# Fitting a minibinder to pseudouridine-5'-phosphate glycosidase

The site on pseudouridine-5'-phosphate glycosidase posed a mixed chemical problem. It combined a largely hydrophobic helix face, bordered by polar and charged residues, with a strand whose backbone offered hydrogen bonds. A 63-residue minibinder had to fit both surfaces.

Target sequence: MHALTIRQTLSRAFSSQSRGLSRLTAVRERGAPIDVHPEVEDALATNKPVVALETALTTHGLPPPVNLDVTKALETCVRQSGAVPATIGVVGGRVKIGLRDADLERLADVTRQPRSVKISRRDIAPALALKADGGTTIAATTIFAAMAGIKIFATGG

Starting binder: EKIIKIKKNLYAVPVEVNGYPIVVIMDKKTGEAILVVNLGPIKATEKEIEEAKKKAREILKKQ

Predicted starting complex, target first:
């Protein structure tokens, strides 16, 4: 049985975007702990550009308070370019596609116990199972962004 | 695009290189880029990253 939209045959752009949304819906229906921020969900549904941002730099790569300040500055830069930022991380074992400010502050707070973990691709399943907080690397961020149909990933260089 | 002052001597500097939007997080005092982030769909080359840093330095010097 196909979970694809009727529009699959009409446009490659619609088909590609619809498949991304369909895959996320299917994964979430199987109980995957993934939350999509309403602003990100709306942007994807209305074909507005979305840029995924990693949080490993927030939790492990930069010292406080610069870690939070830089992360927020990057979100502002994304908005200035006409896109919606989708900062991706893990809070309480749930993947957040578009972190709310309170959760971003939680991830940036290096004094919290238990400490946030750094989540690369291989760390995803353990982190979700242990209900951990964690900053996602580029590799882990790309996986979740692709599941949601986000086509632009901010990359470090 | 507007430069964002993060704190004293630390700026987010949006630049464009070969049509690609890049953000350079730069220390104005040292001219050092602490982070370079490509916001475009195509991965930036090392040459493009260095050009972005150069543009960011020029922009901050004129501040």
């Amino acid at each position: 049985m196909h979970a694809l939209t009727i529009r699959q045959t009409l446009s490659r752009a619609f088909s590609s975007q619809s498949r991304g949304l369909s895959r996320l819906t299917a994964v979430r229906e199987r109980g995957a702990p993934i939350d999509v921020h309403p602003e990100v969900e709306d942007a994807l549904a209305t074909n507005k550009p979305v840029v995924a941002l990693e949080t490993a730099l927030t939790t492990h790569g930069l010292p406080p308070p610069v870690n939070l300040d830089v992360t927020k500055a990057l979100e502002t830069c994304v908005r200035q370019s006409g896109a919606v930022p989708a900062t991706i991380g893990v809070v309480g074992g749930r993947v957040k596609i578009g972190l709310r400010d309170a959760d971003l502050e939680r991830l940036a707070d290096v004094t919290r116990q238990p400490r946030s973990v750094k989540i690369s691709r291989r760390d995803i399943a353990p982190a979700l199972a242990l209900k951990a907080d964690g900053g996602t690397t580029i590799a882990a961020t790309t996986i979740f962004a692709a599941m949601a149909g986000i086509k632009i990933f901010a990359t470090g260089g | 695009e507007k430069i964002i002052k993060i704190k004293k001597n630390l700026y987010a500097v949006p630049v464009e290189v070969n049509g690609y939007p890049i953000v350079v997080i730069m220390d104005k005092k040292t001219g050092e880029a602490i982070l370079v982030v490509n916001l475009g769909p195509i991965k930036a080359t090392e040459k493009e990253i260095e050009e972005a840093k150069k543009k960011a330095r020029e922009i901050l010097k004129k501040q």

Every structure and every verdict on binding here came from computation, with nothing measured.

At the start, binder residues I4, I6, L10, V23, I25, V37 and L39 lay against the target helix running through V66 to V78. The binder's fourth strand made backbone hydrogen bonds to target T155 and G157. Each mutant was built from, and compared with, the best sequence so far, called the working design. All substitutions were in the binder.

## 1. E1W + K7E + G40K

With E1W + K7E + G40K, predicted affinity fell sharply. On the binder's first strand, K7 had grazed target V66, whereas E7 put a negative charge near target D69. Binder W1 only brushed target Q80, and K40, like the glycine before it, hardly reached target I152 and F153. Charge repulsion was a plausible cause, though the other substitutions may have contributed.

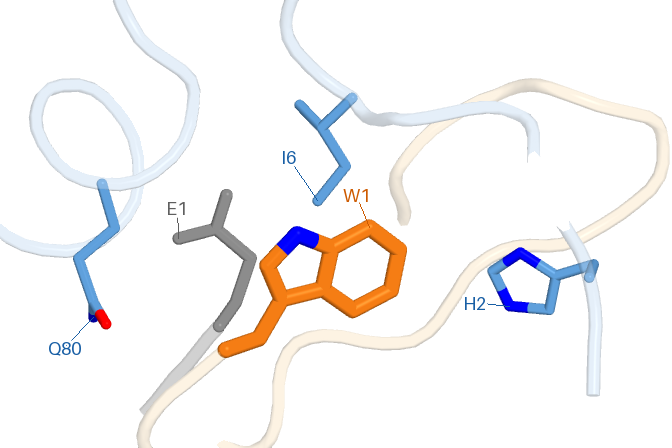
E1W near target H2, I6 and Q80, with the old binder laid onto the new pose, the old side chain gray, the new one orange and target residues blue. Throughout, dashed lines are the polar contacts of just the one model drawn; some don't hold up in repeat predictions, and the text doesn't count them.

## 2. K7R + L39F + P41A

K7R + L39F + P41A left predicted binding essentially unchanged, so the working design stayed. Binder R7 formed a salt bridge with target D69. On the fourth strand, F39 kept leucine's contact with target V78 and added V51 and A154, while loop residue A41 made only glancing contact. Binder I6 lost target V70, and binder I49 lost target G157. Gains and losses may have cancelled.

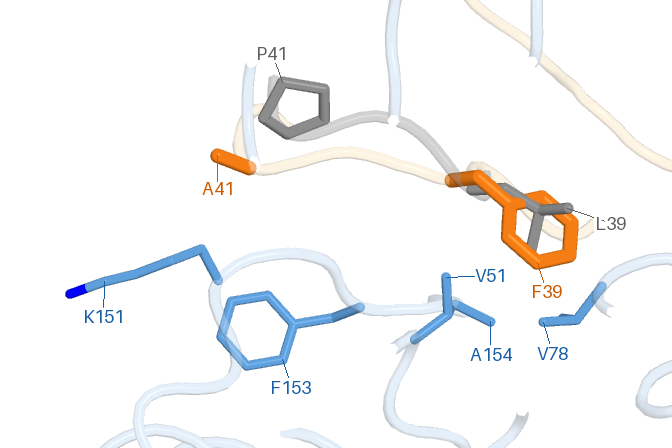
L39F and P41A near target V51, V78, K151, F153 and A154, with the old binder laid onto the new pose.

## 3. L39F

L39F alone was expected to be a weaker binder. The ring again reached target V51, V78 and A154, and binder G40 gained a backbone hydrogen bond to target F153. Yet binder I6 and I49 lost the same contacts as before, suggesting that the bulky ring shifted the fit elsewhere. By comparison, K7R, P41A or both had apparently offset this cost in mutant 2.

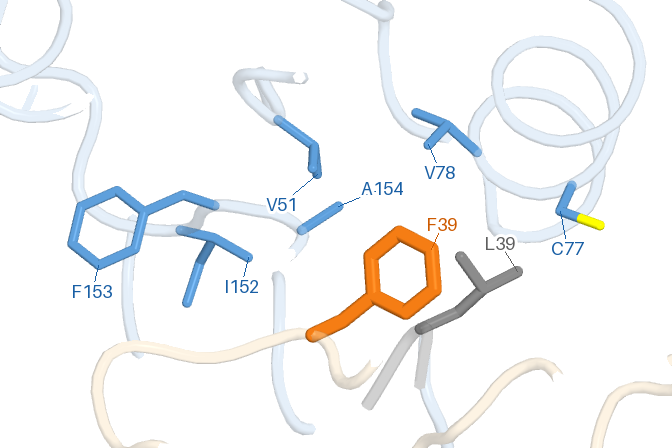
L39F among target V51, C77, V78, F153 and A154.

## 4. L39K

The modelled interaction got much weaker with L39K. Binder K39 gave up leucine's packing against target V78 and hydrogen-bonded to target S81. Binder N38 and G40 also gained hydrogen bonds, while I49 lost target G157. The new bonds probably could not repay the cost of placing a charge in hydrophobic surroundings.

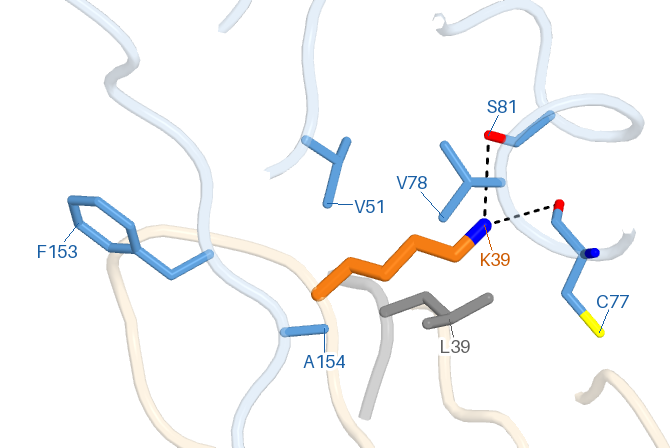
L39K near target V51, V78, S81 and A154.

## 5. A12L + I25K + G40S

Predicted binding was greatly reduced by A12L + I25K + G40S. Binder I25, on the third strand, had rested on target V70, while A12 and G40 had only skimmed the target. The mutant could not be placed reliably, so its contacts were unknown. A lysine facing valine, or crowding where small residues had been, might have been responsible.

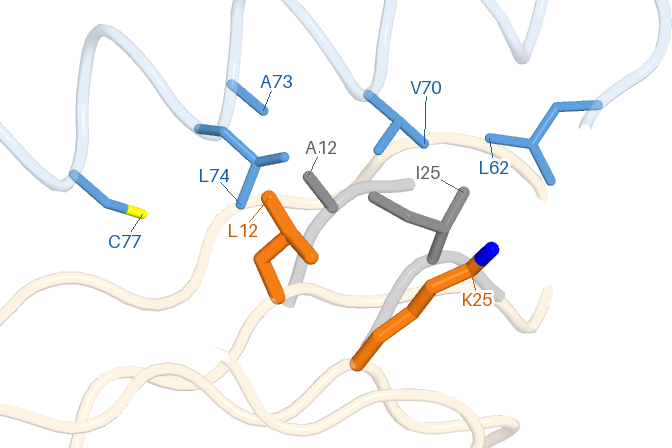
A12L and I25K with target V70, A73, L74 and C77.

## 6. K7I

K7I lowered predicted affinity. Binder K7 had lightly touched target V66, and isoleucine did little more, brushing target P65 and V66. Removing a positive charge near target D69 may have mattered, although the lysine had made no salt bridge there.

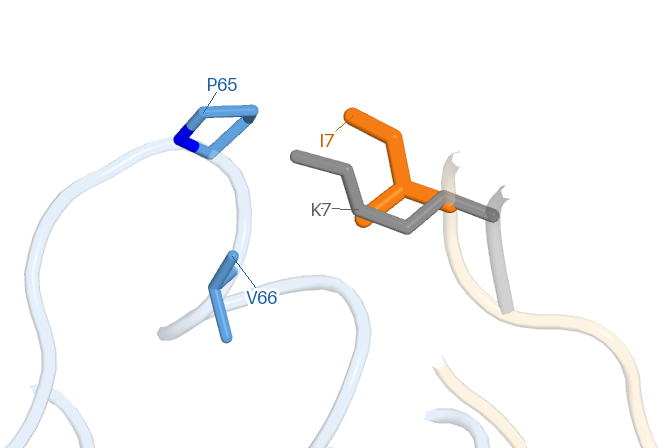
K7I beside target P65 and V66.

## 7. V36T

V36T improved predicted binding and became the working design. On the binder's fourth strand, both valine and threonine made the same backbone hydrogen bond with target G157, so the contacts did not explain the gain. Threonine keeps valine's strand-friendly branched shape while adding a hydroxyl, which might suit a partly exposed position.

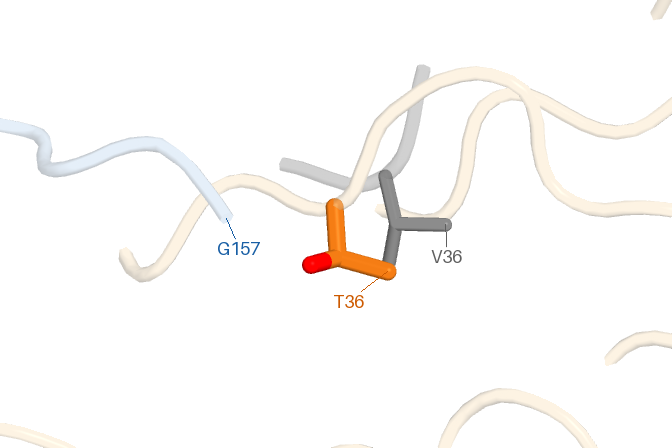
V36T beside target G157.

## 8. L10M + E16R + L39M

The L10M + E16R + L39M mutant was expected to be a weaker binder. Binder M10 still met target V66, and neither residue at position 16 held a steady contact. Binder L39 had been resting on target C77 and V78; methionine met L74, V78 and A154, and binder P41 lost target I152. Flexible methionines may have fitted less snugly, but no substitution was isolated.

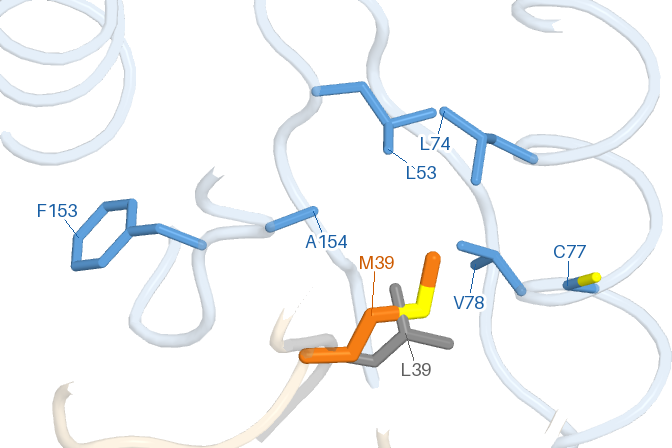
L39M near target L74, C77, V78 and A154.

## 9. A12L + G19S + V37L

Predicted affinity dropped steeply with A12L + G19S + V37L. On the binder's second strand, L12 pressed against target A73, L74 and C77, where alanine had made scant contact. Binder L37 added target T155 to valine's contacts with L74 and A154, and S19 grazed target T9.

However, binder V23 lost target L74 and C77, and binder K2 lost its backbone hydrogen bond to target Q80. The larger side chains may have displaced neighbours that already fitted well.

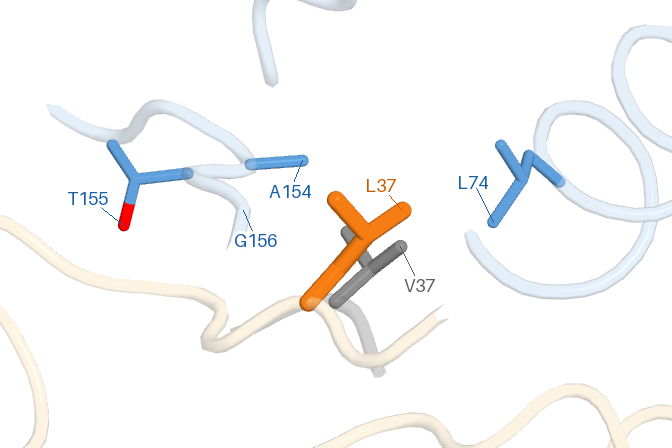
V37L near target L74, A154, T155 and G156.

## 10. I4N + L10K + G40A

I4N + L10K + G40A made the modelled interaction far weaker. Binder I4 had lain against target T76 and binder L10 against target V66, while G40 had sat at the margin of target I152 and F153. No dependable pose emerged for the mutant. Replacing hydrophobic contacts with polar groups was a likely cause, though the methyl added at position 40 could also have interfered.

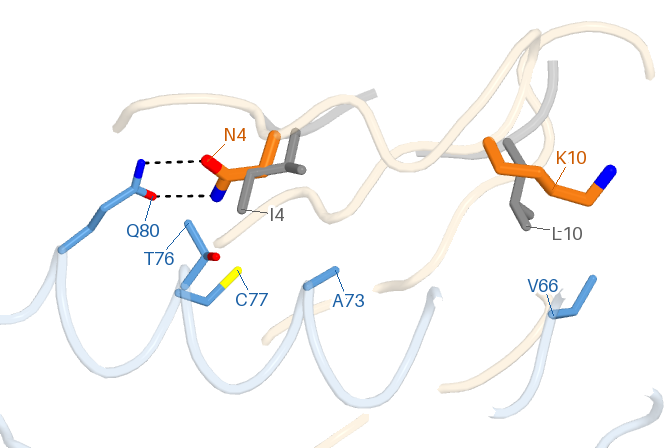
I4N and L10K with target V66, A73, T76, C77 and Q80.

## 11. P14Q

P14Q by itself greatly reduced predicted binding. Proline, on the binder's second strand, had just reached target Q80; glutamine hydrogen-bonded to target S81. Binder K2's hydrogen bond to target Q80 rearranged, and binder P41 lost target I152. These shifts did not clearly explain so large a fall. Proline's rigidity may have helped hold the sheet in shape.

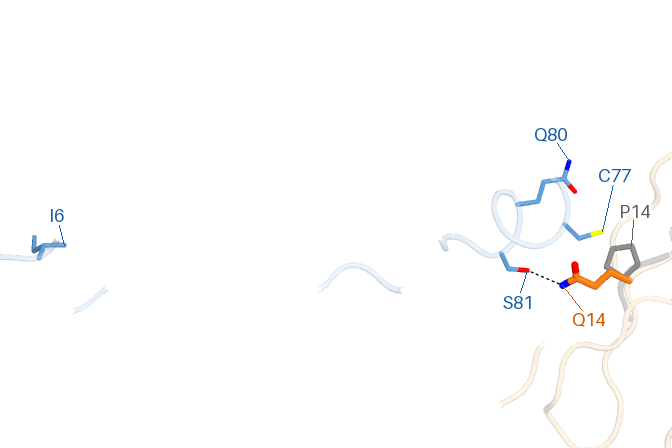
P14Q near target I6, C77, Q80 and S81.

## 12. I34E

Predicted affinity fell with I34E. Isoleucine, on the binder's fourth strand, had brushed target L62, whereas glutamate found no steady partner. Binder L10 also lost target V66. A carboxylate probably suited this hydrophobic margin poorly.

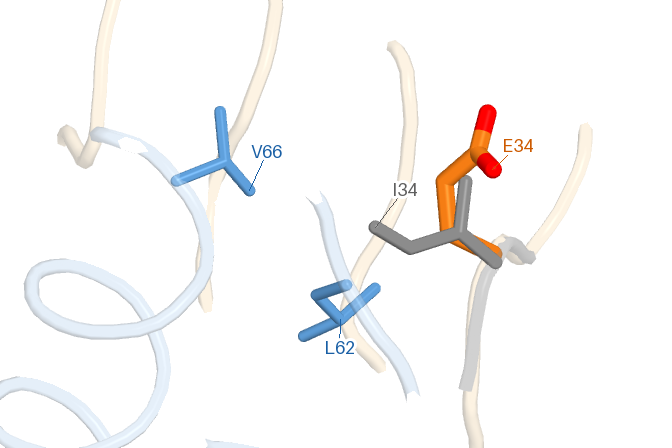
I34E near target L62 and V66.

## 13. K7R + L39I + K55M

K7R + L39I + K55M was expected to be a stronger binder, and all three substitutions were carried forward. Binder position 7 exchanged packing on target V66 for a salt bridge with target D69. Binder I39 met target V51 in place of C77 and V78, and neighbouring G40 gained a backbone hydrogen bond to target F153. Position 55, in the binder's helix, had no steady contact before or after, and binder I6 lost target V70.

Charge pairing and a compact, strand-favoring side chain were both plausible contributors, but their effects were not separated.

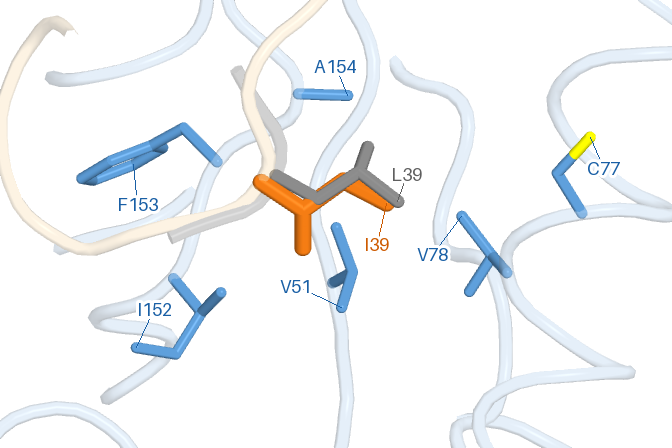
L39I among target V51, C77, V78, I152 and F153.

## 14. E1P + I4A + E16F

With E1P + I4A + E16F, the modelled interaction weakened greatly. In the new working design, binder E1 lay against target Q80 and S81, binder I4 covered target T76 and C77, and binder E16 formed a salt bridge with target R7. None of the replacements kept a steady contact, and binder K2 lost its backbone hydrogen bond to target Q80. The combined loss of packing and charge pairing probably explained the fall.

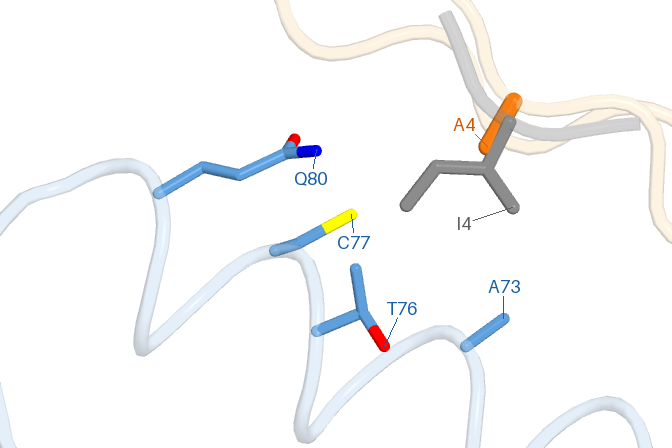
I4A near target A73, T76, C77 and Q80.

## 15. L10V + N38L + K43M

L10V + N38L + K43M was expected to be a much weaker binder. The shorter binder V10 no longer reached target V66, and binder I4 lost target C77. Binder L38 preserved the backbone hydrogen bond with target T155, while loop residue M43 added target I138 to lysine's contact with T155. Poorer coverage of the helix may have outweighed the gains, though losing asparagine's polar side chain could also have mattered.

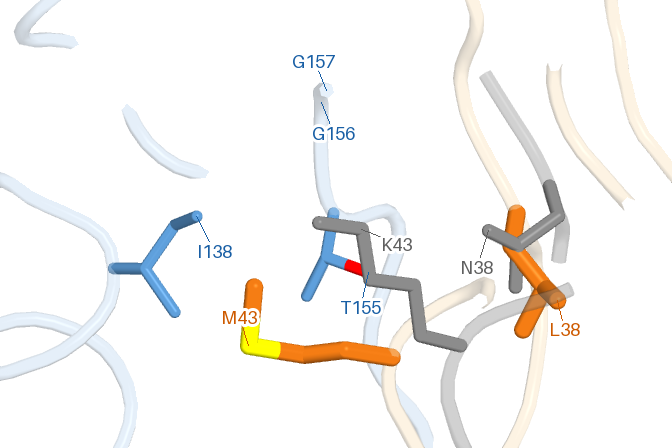
N38L and K43M near target I138, T155, G156 and G157.

## 16. A12S + E16V + I25D

A12S + E16V + I25D reduced predicted binding. Binder V16 gave up the salt bridge with target R7 and merely skimmed target L4 and T9. Binder D25 still touched target V70, but set a charge against a hydrophobic side chain. Binder S12 stayed as lightly engaged as alanine. Either change in charge could have outweighed the packing gained by binder P21 and I39.

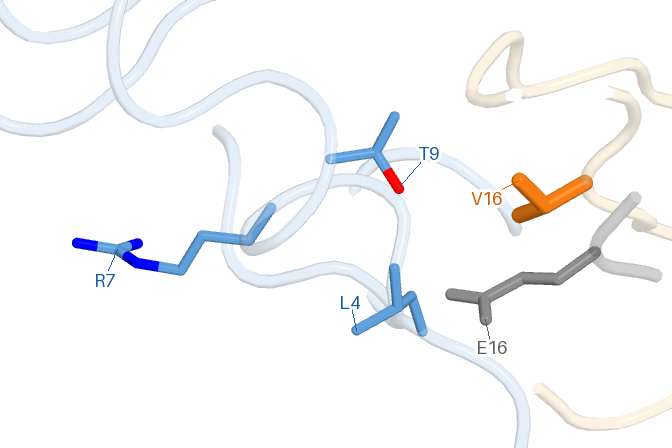
E16V near target L4, R7 and T9.

## 17. I34L

Predicted binding was about the same with I34L, and the substitution was not kept. Binder L34 sat more firmly on target L62 than isoleucine had, and binder V37 gained target T155, but binder L10 lost target V66. Since I34E had lost that contact too and fared worse, hydrophobic character at position 34 seemed to matter more than exact shape.

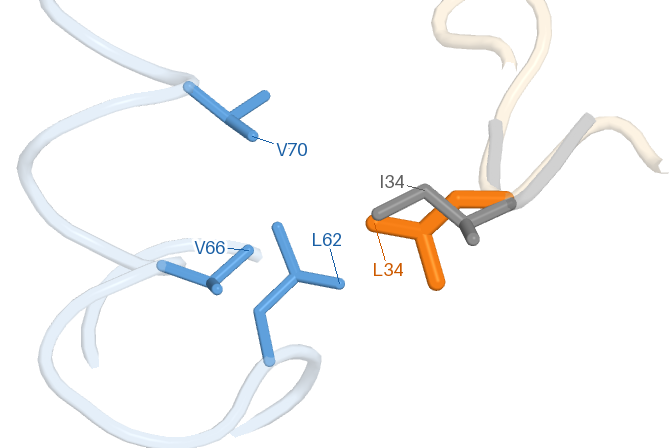
I34L near target L62, V66 and V70.

## The final design

The best design overall was mutant 13, carrying K7R, V36T, L39I and K55M. Its predicted binding was far stronger than that of the starting binder, and its interface was modelled with confidence.

Final binder: EKIIKIRKNLYAVPVEVNGYPIVVIMDKKTGEAILTVNIGPIKATEKEIEEAKKMAREILKKQ

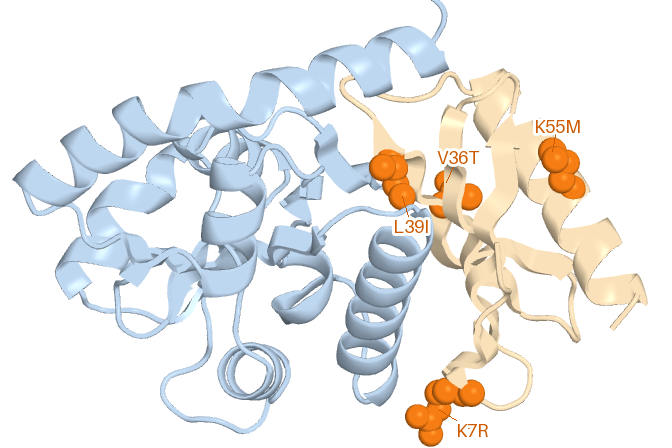
The final complex, with the target pale blue, the binder pale orange and side chains that differ from the start as orange spheres.

## What this target wants from a binder

The predictions favored aliphatic side chains along the target helix: binder L10 on target V66, I25 on V70, I6 and I4 over A73 to C77, and V23 and V37 around L74. Binder position 39 did best with leucine or, alongside other substitutions, isoleucine, and position 34 accepted either.

They also favored backbone pairing of binder T36, N38 and G40 with target G157, T155 and F153, with threonine preferred to valine at 36. The best model placed complementary charges at the rim, binder R7 against target D69 and binder E16 against target R7, although neither pair was tested alone.

The predictions disfavored charge at binder positions 34 and 39, phenylalanine at 39, isoleucine at 7 and glutamine in place of P14. Less certainly, since the evidence came from combined substitutions, they argued against an acid at 7, charge at 25, shorter or polar residues at 4 and 10, and extra bulk at 12, 37 or 40.